The target was a heavy-metal-associated domain-containing protein from Methylobacillus.

Target sequence: MSYLHTNQVLMETKSMYVFKVNDISCNHCVQSITQAALEVDNNAKVNVDISSKTVSIESNADQALFREAITEAGYTPEQ

Starting minibinder: DAPELIHILRVRLVRVYRRNRRDFRRAGISMREIRRFLEEYSHTPDPEEIRRAFRRFVRRLIRRARRFRRLRRALLRLLALAN

The two are predicted to dock like this:
Amino acid sequence: MSYLHTNQVLMETKSMYVFKVNDISCNHCVQSITQAALEVDNNAKVNVDISSKTVSIESNADQALFREAITEAGYTPEQ
Amino acid sequence: DAPELIHILRVRLVRVYRRNRRDFRRAGISMREIRRFLEEYSHTPDPEEIRRAFRRFVRRLIRRARRFRRLRRALLRLLALAN
């Protein structure tokens, strides 16, 4: 009965997805990957760390959609 | 320079694929094949090695796409930009 007590609570229950993307090569990759992720959920919080080659995405959208978007941008995320 | 080169090639290949998705699929050329090329050269330090590999790859795509004039022309333009 209390799983939904405000819209605020529902909008704050986001998942954090982490993708290892070893073929990230330079700073321009950040823009491409960020844009791809925002096309899935334009409210997603996206962080691309070039040194660790990691893409972190906070969103309520399905993880599979983000993996597909990164793949369609020409990158190969690890499984 | 090599990391920036591979990024430029990624953007151009993905763009050509998206604009010609139907013809690529009918020619039997998948996005996975494109990603494999990009992944293979993503850590190559010599830009000239990347350029030679890219030209070889695109020439192979052109041969496979010979029945698709629009796609073939797009690939020829892509190849010219790599020279």
């Amino acid at each position: 009965m209390s799983y939904l007590h405000t819209n605020q609570v529902l909008m704050e229950t986001k998942s954090m997805y982490v993708f290892k993307v070893n073929d990230i090569s330079c700073n321009h990759c950040v823009q491409s990957i960020t844009q791809a992720a925002l096309e899935v959920d334009n409210n997603a919080k996206v962080n691309v760390d070039i040194s660790s080659k990691t893409v972190s995405i906070e969103s309520n959208a399905d993880q599979a959609l983000f993996r597909e978007a990164i793949t369609e941008a020409g990158y190969t995320p690890e499984q | 320079d090599a990391p920036e080169l591979i990024h430029i090639l990624r953007v151009r290949l993905v763009r050509v694929y998206r604009r010609n998705r139907r013809d690529f699929r009918r020619a039997g050329i998948s996005m996975r094949e494109i990603r494999r090329f990009l992944e293979e050269y993503s850590h190559t330090p010599d830009p000239e090695e990347i350029r030679r590999a890219f030209r070889r790859f695109v020439r192979r795509l052109i041969r496979r796409a010979r029945r698709f004039r629009r796609l073939r022309r797009a690939l020829l333009r892509l190849l010219a930009l790599a020279n």

All structures here were computed rather than measured, as was every verdict on whether an edit helped, hurt or left binding unchanged.

## Variant 1

E4D/H7F/R18A was predicted to bind much worse than the starting design, our first baseline. All three positions lay on the binder's helix 1. His7 had rested against the target's Cys26 and His28, with Glu4 grazing the same pair, while Arg18 hydrogen-bonded to the backbone of the target's Glu72. Alanine cannot make that side-chain bond, but with no reliable placement for the variant, the loss could not be assigned to one edit.

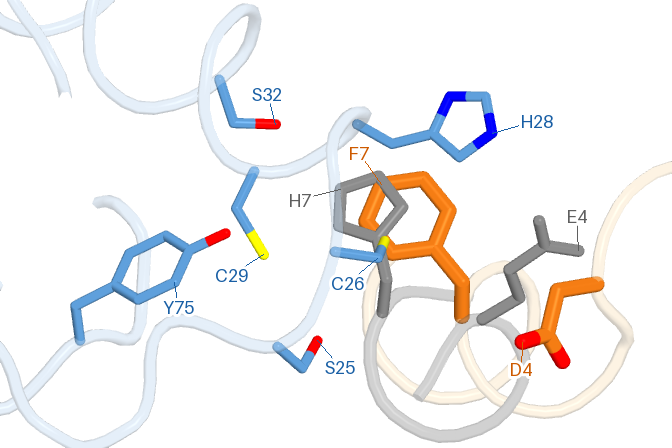
H7F and E4D are overlaid on the baseline pose near Cys26 and His28, with old side chains gray, new ones orange and target residues blue. In every panel, a dashed line is a polar contact in that particular model; some don't hold up in repeat predictions, and the text doesn't count them.

## Variant 2

With L38K/E39D, on helix 2, computed binding fell steeply. Leu38 had only brushed the target's Gly74, and Glu39 had leaned on its Thr76. No trustworthy complex emerged. Putting a charge in place of leucine may have disturbed the binder's own packing, and the shorter aspartate may have fallen short of Thr76.

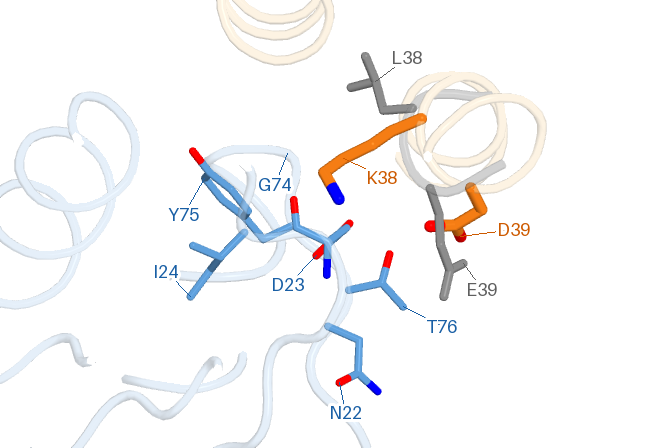
E39D and L38K are overlaid on the baseline pose beside the target's Asp23, Gly74 and Thr76.

## Variant 3

The predicted effect of R10K/L38I was strongly negative. From helix 1, Arg10 had formed a salt bridge with the target's Asp23, hydrogen-bonded to the backbone of Asp23 and Gly74, and lain against Gly74 and Tyr75. Lysine keeps the charge but lacks the flat guanidinium group that can serve several acceptors at once. That was a plausible cause, although isoleucine at 38 also changed helix 2 and the variant's pose was uncertain.

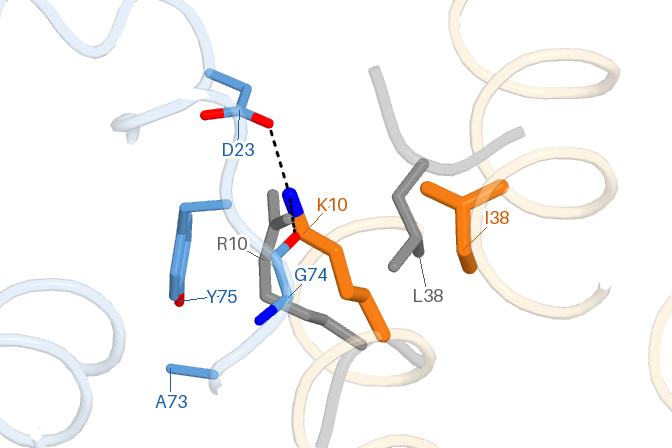
R10K and L38I are shown with the target's Asp23, Gly74 and Tyr75.

## Variant 4

M31V/R35K was computed to be highly unfavorable. On helix 2, Met31 had made glancing contact with the target's Thr71 and Glu72, while Arg35 lay across Thr71 and Gly74 and hydrogen-bonded to Thr76. Both replacements are shorter, and the β-branched valine suits a helix less well. Either might have mattered, since the model gave no dependable new contacts.

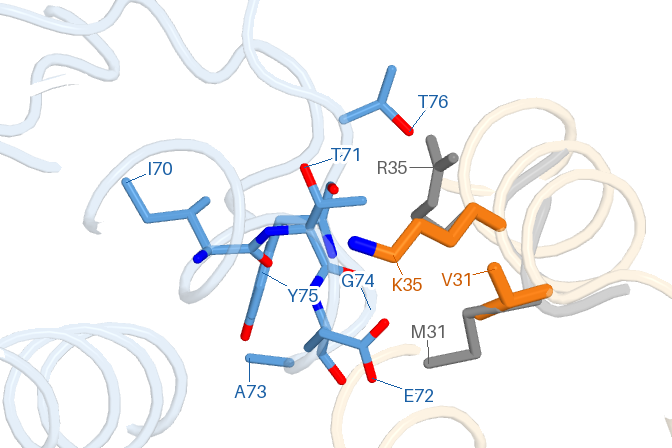
R35K and M31V are overlaid on the baseline pose along the target's Thr71 to Thr76.

## Variant 5

P3K/V14Y/E39R was predicted to weaken binding greatly. At the start of helix 1, Pro3 had sat against the target's Ser25, with a backbone hydrogen bond between them. Farther along, Val14 met the target's Ala73, and on helix 2 Glu39 touched Thr76. A tyrosine could be too large for the space valine filled, but the complex was too poorly defined to confirm a clash.

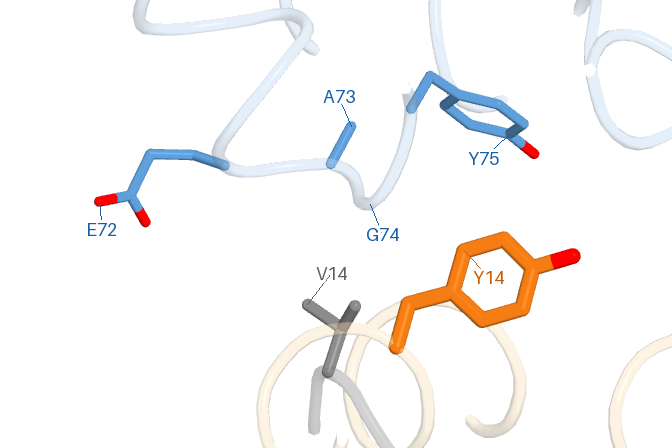
V14Y is shown next to the target's Glu72, Ala73 and Gly74.

## Variant 6

Computed binding went far down for H7T/R10N/H43Y, and no convincing pose remained. Threonine removed the His7 ring from the target's Cys26 and His28, and asparagine offered neither Arg10's reach nor its charge for Asp23. His43, in the loop after helix 2, had hydrogen-bonded to the backbone of the target's Asn22, and tyrosine would place its donor differently.

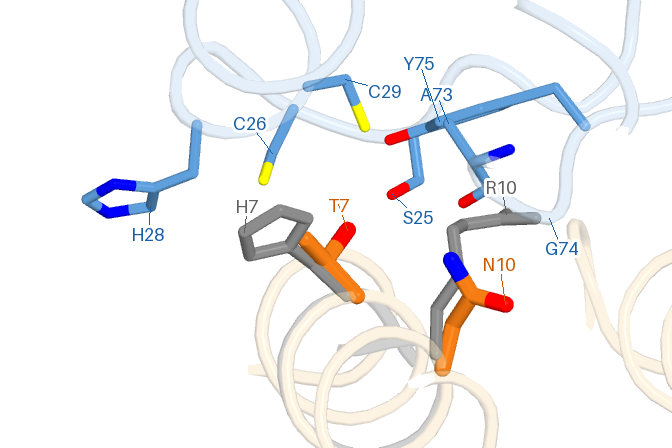
R10N and H7T are overlaid on the baseline pose near the target's Cys26, His28, Gly74 and Tyr75.

## Variant 7

P3G/R10P/R18A was likewise predicted to bind far worse. Glycine took away the ring that met the target's Ser25, and the other edits removed the arginines that bonded to its Asp23, Gly74 and Glu72. Proline in the middle of helix 1 probably also distorted the helix. The variant could not be placed with confidence.

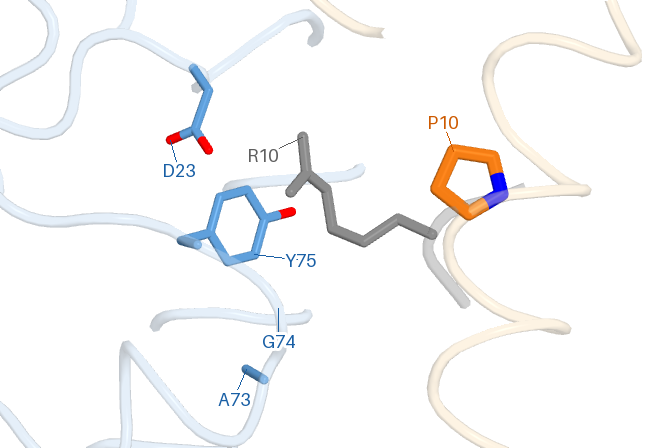
R10P is overlaid on the baseline pose beside the target's Asp23, Gly74 and Tyr75.

## Variant 8

M31L/P47E was predicted to strengthen binding, and it became the baseline. Where Met31 had only skimmed the target's Thr71 and Glu72, Leu31 settled against Glu72. Leucine favors helices and is less flexible than methionine, which may have suited this spot. Position 47, on helix 3, had no lasting target contact as either residue, but replacing its proline could have helped indirectly, so the pair shared the credit.

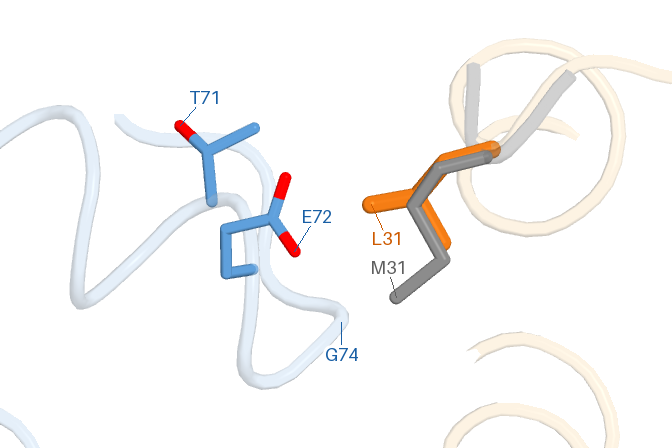
M31L is shown with the target's Thr71, Glu72 and Gly74.

## Variant 9

E4R/R18Y/R21K had a large negative predicted effect. In the new baseline, Glu4 lay against the target's His28, while Arg18 and Arg21, at the other end of helix 1, held the target's Glu72 by a backbone hydrogen bond and a salt bridge, respectively. The edits reversed the charge at one end and removed both guanidinium groups at the other. Without a credible pose, their effects were inseparable.

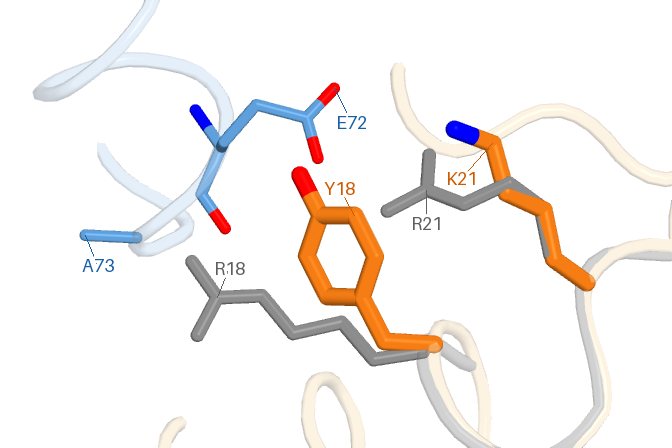
R18Y and R21K are overlaid on the baseline pose near the target's Glu72 and Ala73.

## Variant 10

For E4M/L31F/S42D, computed binding dropped sharply. Methionine removed the acid beside the target's His28, and phenylalanine put a bulky ring where Leu31 had met Glu72. Ser42, in the loop after helix 2, had touched the target's Asp23, so an aspartate there risked repulsion. These remained inferences, as the binding mode was unresolved.

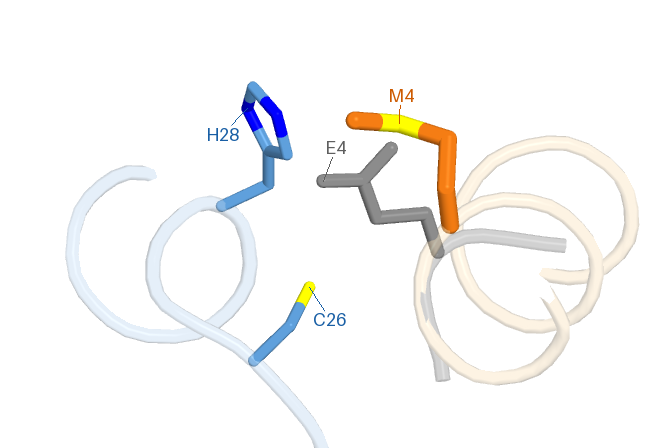
E4M is overlaid on the baseline pose beside the target's Cys26 and His28.

## Variant 11

P3A/L38F was computed to be very unfavorable. Ala3 kept both the backbone hydrogen bond and the packing that proline had with the target's Ser25. Phe38 brushed the target's Asp23, where leucine had brushed Gly74. Such small differences did not explain so large a loss.

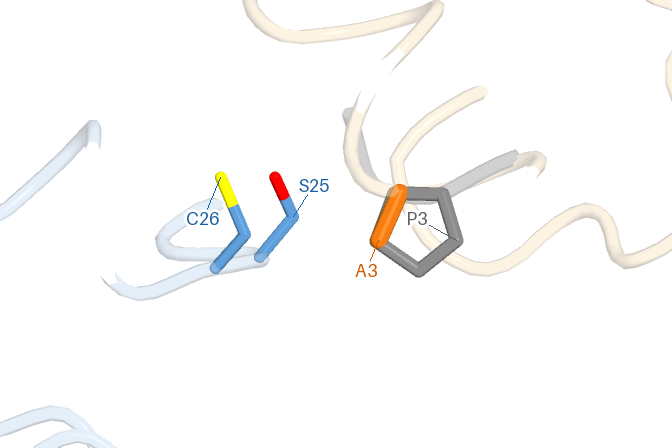
P3A is shown with the target's Ser25 and Cys26.

## Variant 12

E4K/R21I/L31R was predicted to bind much worse. Lysine reversed the charge next to the target's His28, and isoleucine could not keep Arg21's salt bridge to Glu72. Arginine at 31 might in principle have paired with that glutamate, but it replaced a hydrophobic contact, and no reliable complex appeared to show any compensation.

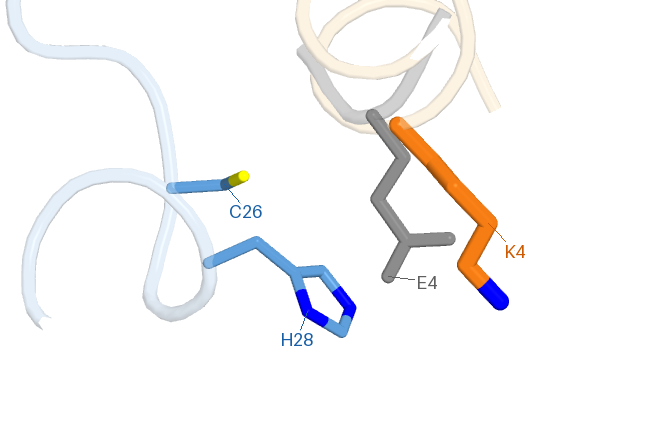
E4K is overlaid on the baseline pose near the target's Cys26 and His28.

## Variant 13

The predicted effect of R18W/R35K/L38N was heavily negative, leaving the pose undetermined. Tryptophan would struggle to reproduce Arg18's bond to the target's Glu72 backbone. On helix 2, lysine again replaced the arginine spanning the target's Thr71, Gly74 and Thr76, and position 38 became polar. Leu38 had hardly touched the target, so any contribution it made may have been to the binder's fold.

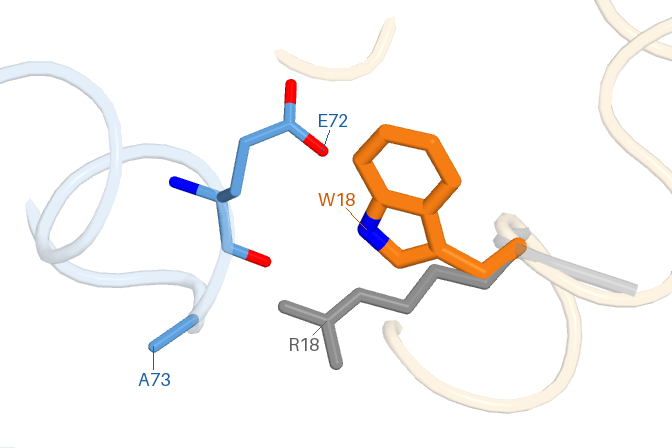
R18W is overlaid on the baseline pose beside the target's Glu72 and Ala73.

## Variant 14

R21K/S42N was predicted to weaken binding substantially. Lys21 preserved the salt bridge to the target's Glu72, and Asn42 still touched Asp23, but their neighbors shifted. The binder's His43 lost its hydrogen bond to the Asn22 backbone, and its Glu39 came close to the like-charged Asp23. Those costs may have outweighed two gains, a contact from Arg35 to the target's Tyr75 and a hydrogen bond from Glu39 to Thr76.

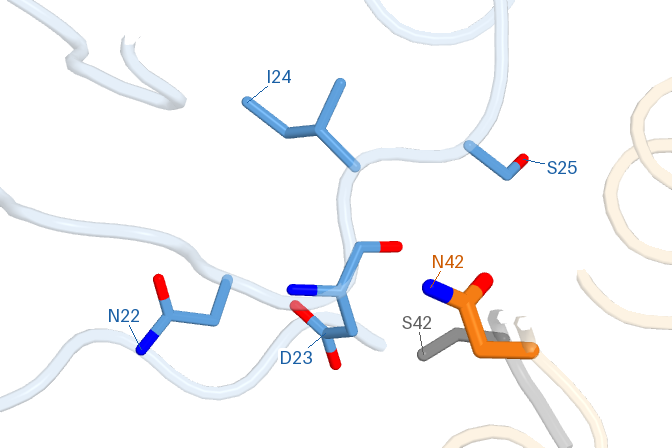
S42N is shown with the target's Asn22, Asp23, Ile24 and Ser25.

## Variant 15

Computed binding went down a long way with R10K/S42A. Both original side chains had contacted the target's Asp23, Ser42 by simple packing and Arg10 through a salt bridge and a backbone hydrogen bond. No well-defined complex was obtained. As in variant 3, lysine may have been unable to tie Asp23 and Gly74 together.

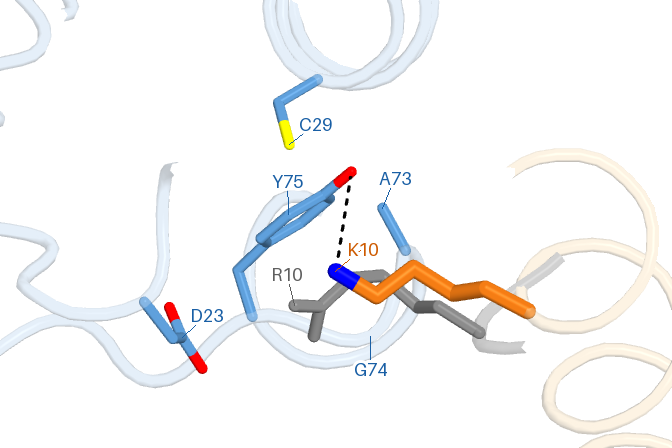
R10K is shown with the target's Asp23, Gly74 and Tyr75.

## Variant 16

V11Q/S42A/R77G was computed to be favorable and was carried forward as the baseline. Ala42 rested on the target's Asp23 as serine had. Gln11 on helix 1, like valine, only grazed the target's Ser32, and position 77 on helix 4 made no persistent contact. The contacts therefore left the gain unexplained. Still, alanine at 42 was tolerated here, which pointed to R10K as the likelier problem in variant 15.

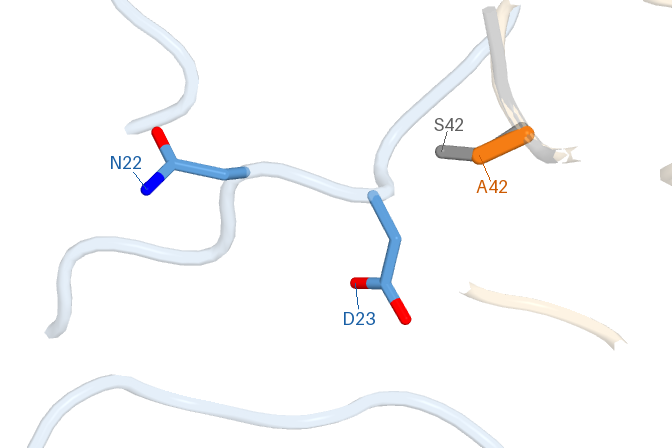
S42A is shown beside the target's Asn22 and Asp23.

## Variant 17

E4R/V14T was predicted to bind far worse. Threonine is close to valine in shape but would bring a hydroxyl to the nonpolar contact with the target's Ala73. Arginine at 4 once more reversed the charge beside His28. The placement was unreliable, so neither edit could be singled out.

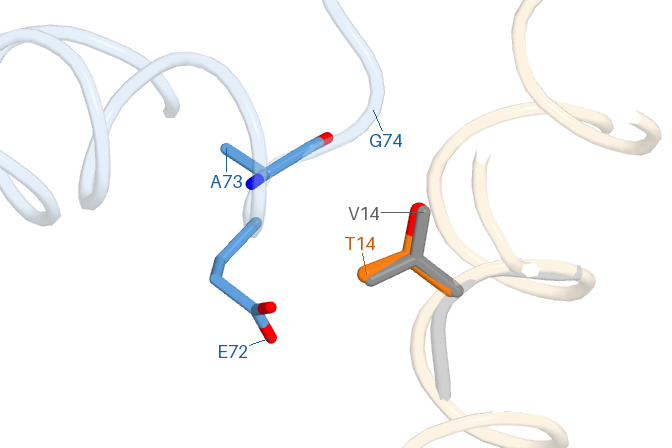
V14T is overlaid on the baseline pose near the target's Glu72, Ala73 and Gly74.

## Variant 18

H7Y/R10S/R21Q had a severely negative predicted effect. Tyrosine enlarged the ring facing the target's Cys26 and His28, while serine and glutamine removed the positive partners of its Asp23 and Glu72. Losing both salt bridges from helix 1 seemed the likeliest reason, though there was no dependable pose to inspect.

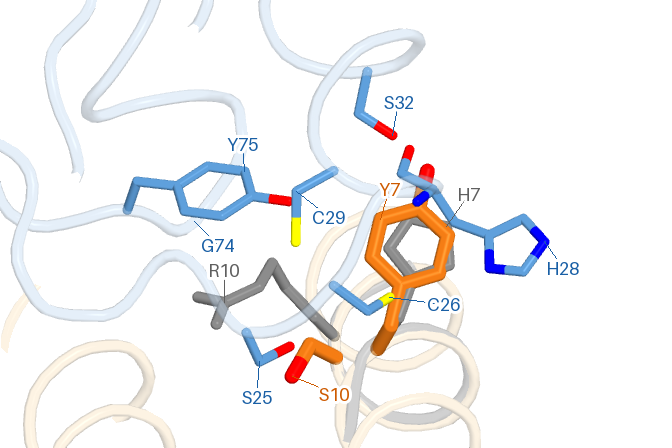
R10S and H7Y are overlaid on the baseline pose near the target's Cys26, His28, Gly74 and Tyr75.

## Variant 19

With R19Q/R36A/E39R, computed binding went up, and all three edits were kept. Glu39 had by now been lying against both Asp23 and Thr76 of the target. Arg39 retained those contacts and added a hydrogen bond to Thr76, and a positive charge probably suited the neighborhood of Asp23 better. Positions 19 on helix 1 and 36 on helix 2 had no stable target contacts before or after, although indirect effects were possible. The result also suggested that variant 5 had suffered from its other edits rather than from E39R.

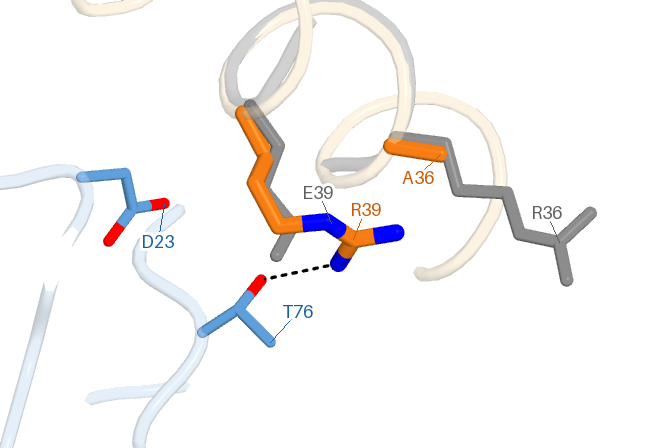
E39R and R36A are shown with the target's Asp23 and Thr76.

## The best design and what the target favors

Variant 19 was the best overall, carrying V11Q/R19Q/M31L/R36A/E39R/S42A/P47E/R77G. It had a confidently modelled interface and was predicted to bind far better than the starting design.

Final sequence: DAPELIHILRQRLVRVYRQNRRDFRRAGISLREIRAFLREYAHTPDEEEIRRAFRRFVRRLIRRARRFRRLRRALLGLLALAN

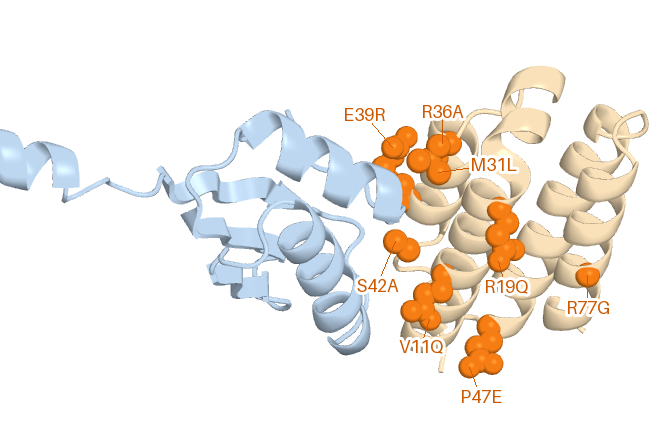
The whole final complex is shown with the target pale blue, the binder pale orange and the side chains that differ from the start as orange spheres.

The predictions favored a binder that met the target's two acids, Asp23 and Glu72, and its exposed backbone with arginines. The best case was for Arg10, which linked Asp23, Gly74 and Tyr75; every variant replacing it fared much worse, even with lysine. The binder's Arg18 and Arg21 held Glu72, and Arg35 and Arg39 bonded to Thr76. Since edits always came in groups, these preferences were inferred rather than isolated.

Around the arginines, the predictions favored compact nonpolar side chains: Val14 on the target's Ala73, Leu31 on Glu72 and Ala42 on Asp23. They also favored keeping Pro3, Glu4 and His7 against the target's Ser25, Cys26 and His28, His43 against Asn22 and Lys53, and Leu38 despite its slight contact. They argued against swapping interface arginines for lysine, putting large aromatic rings at 14, 31 or 38, placing a positive charge at 4, or bringing an acid close to the target's Asp23.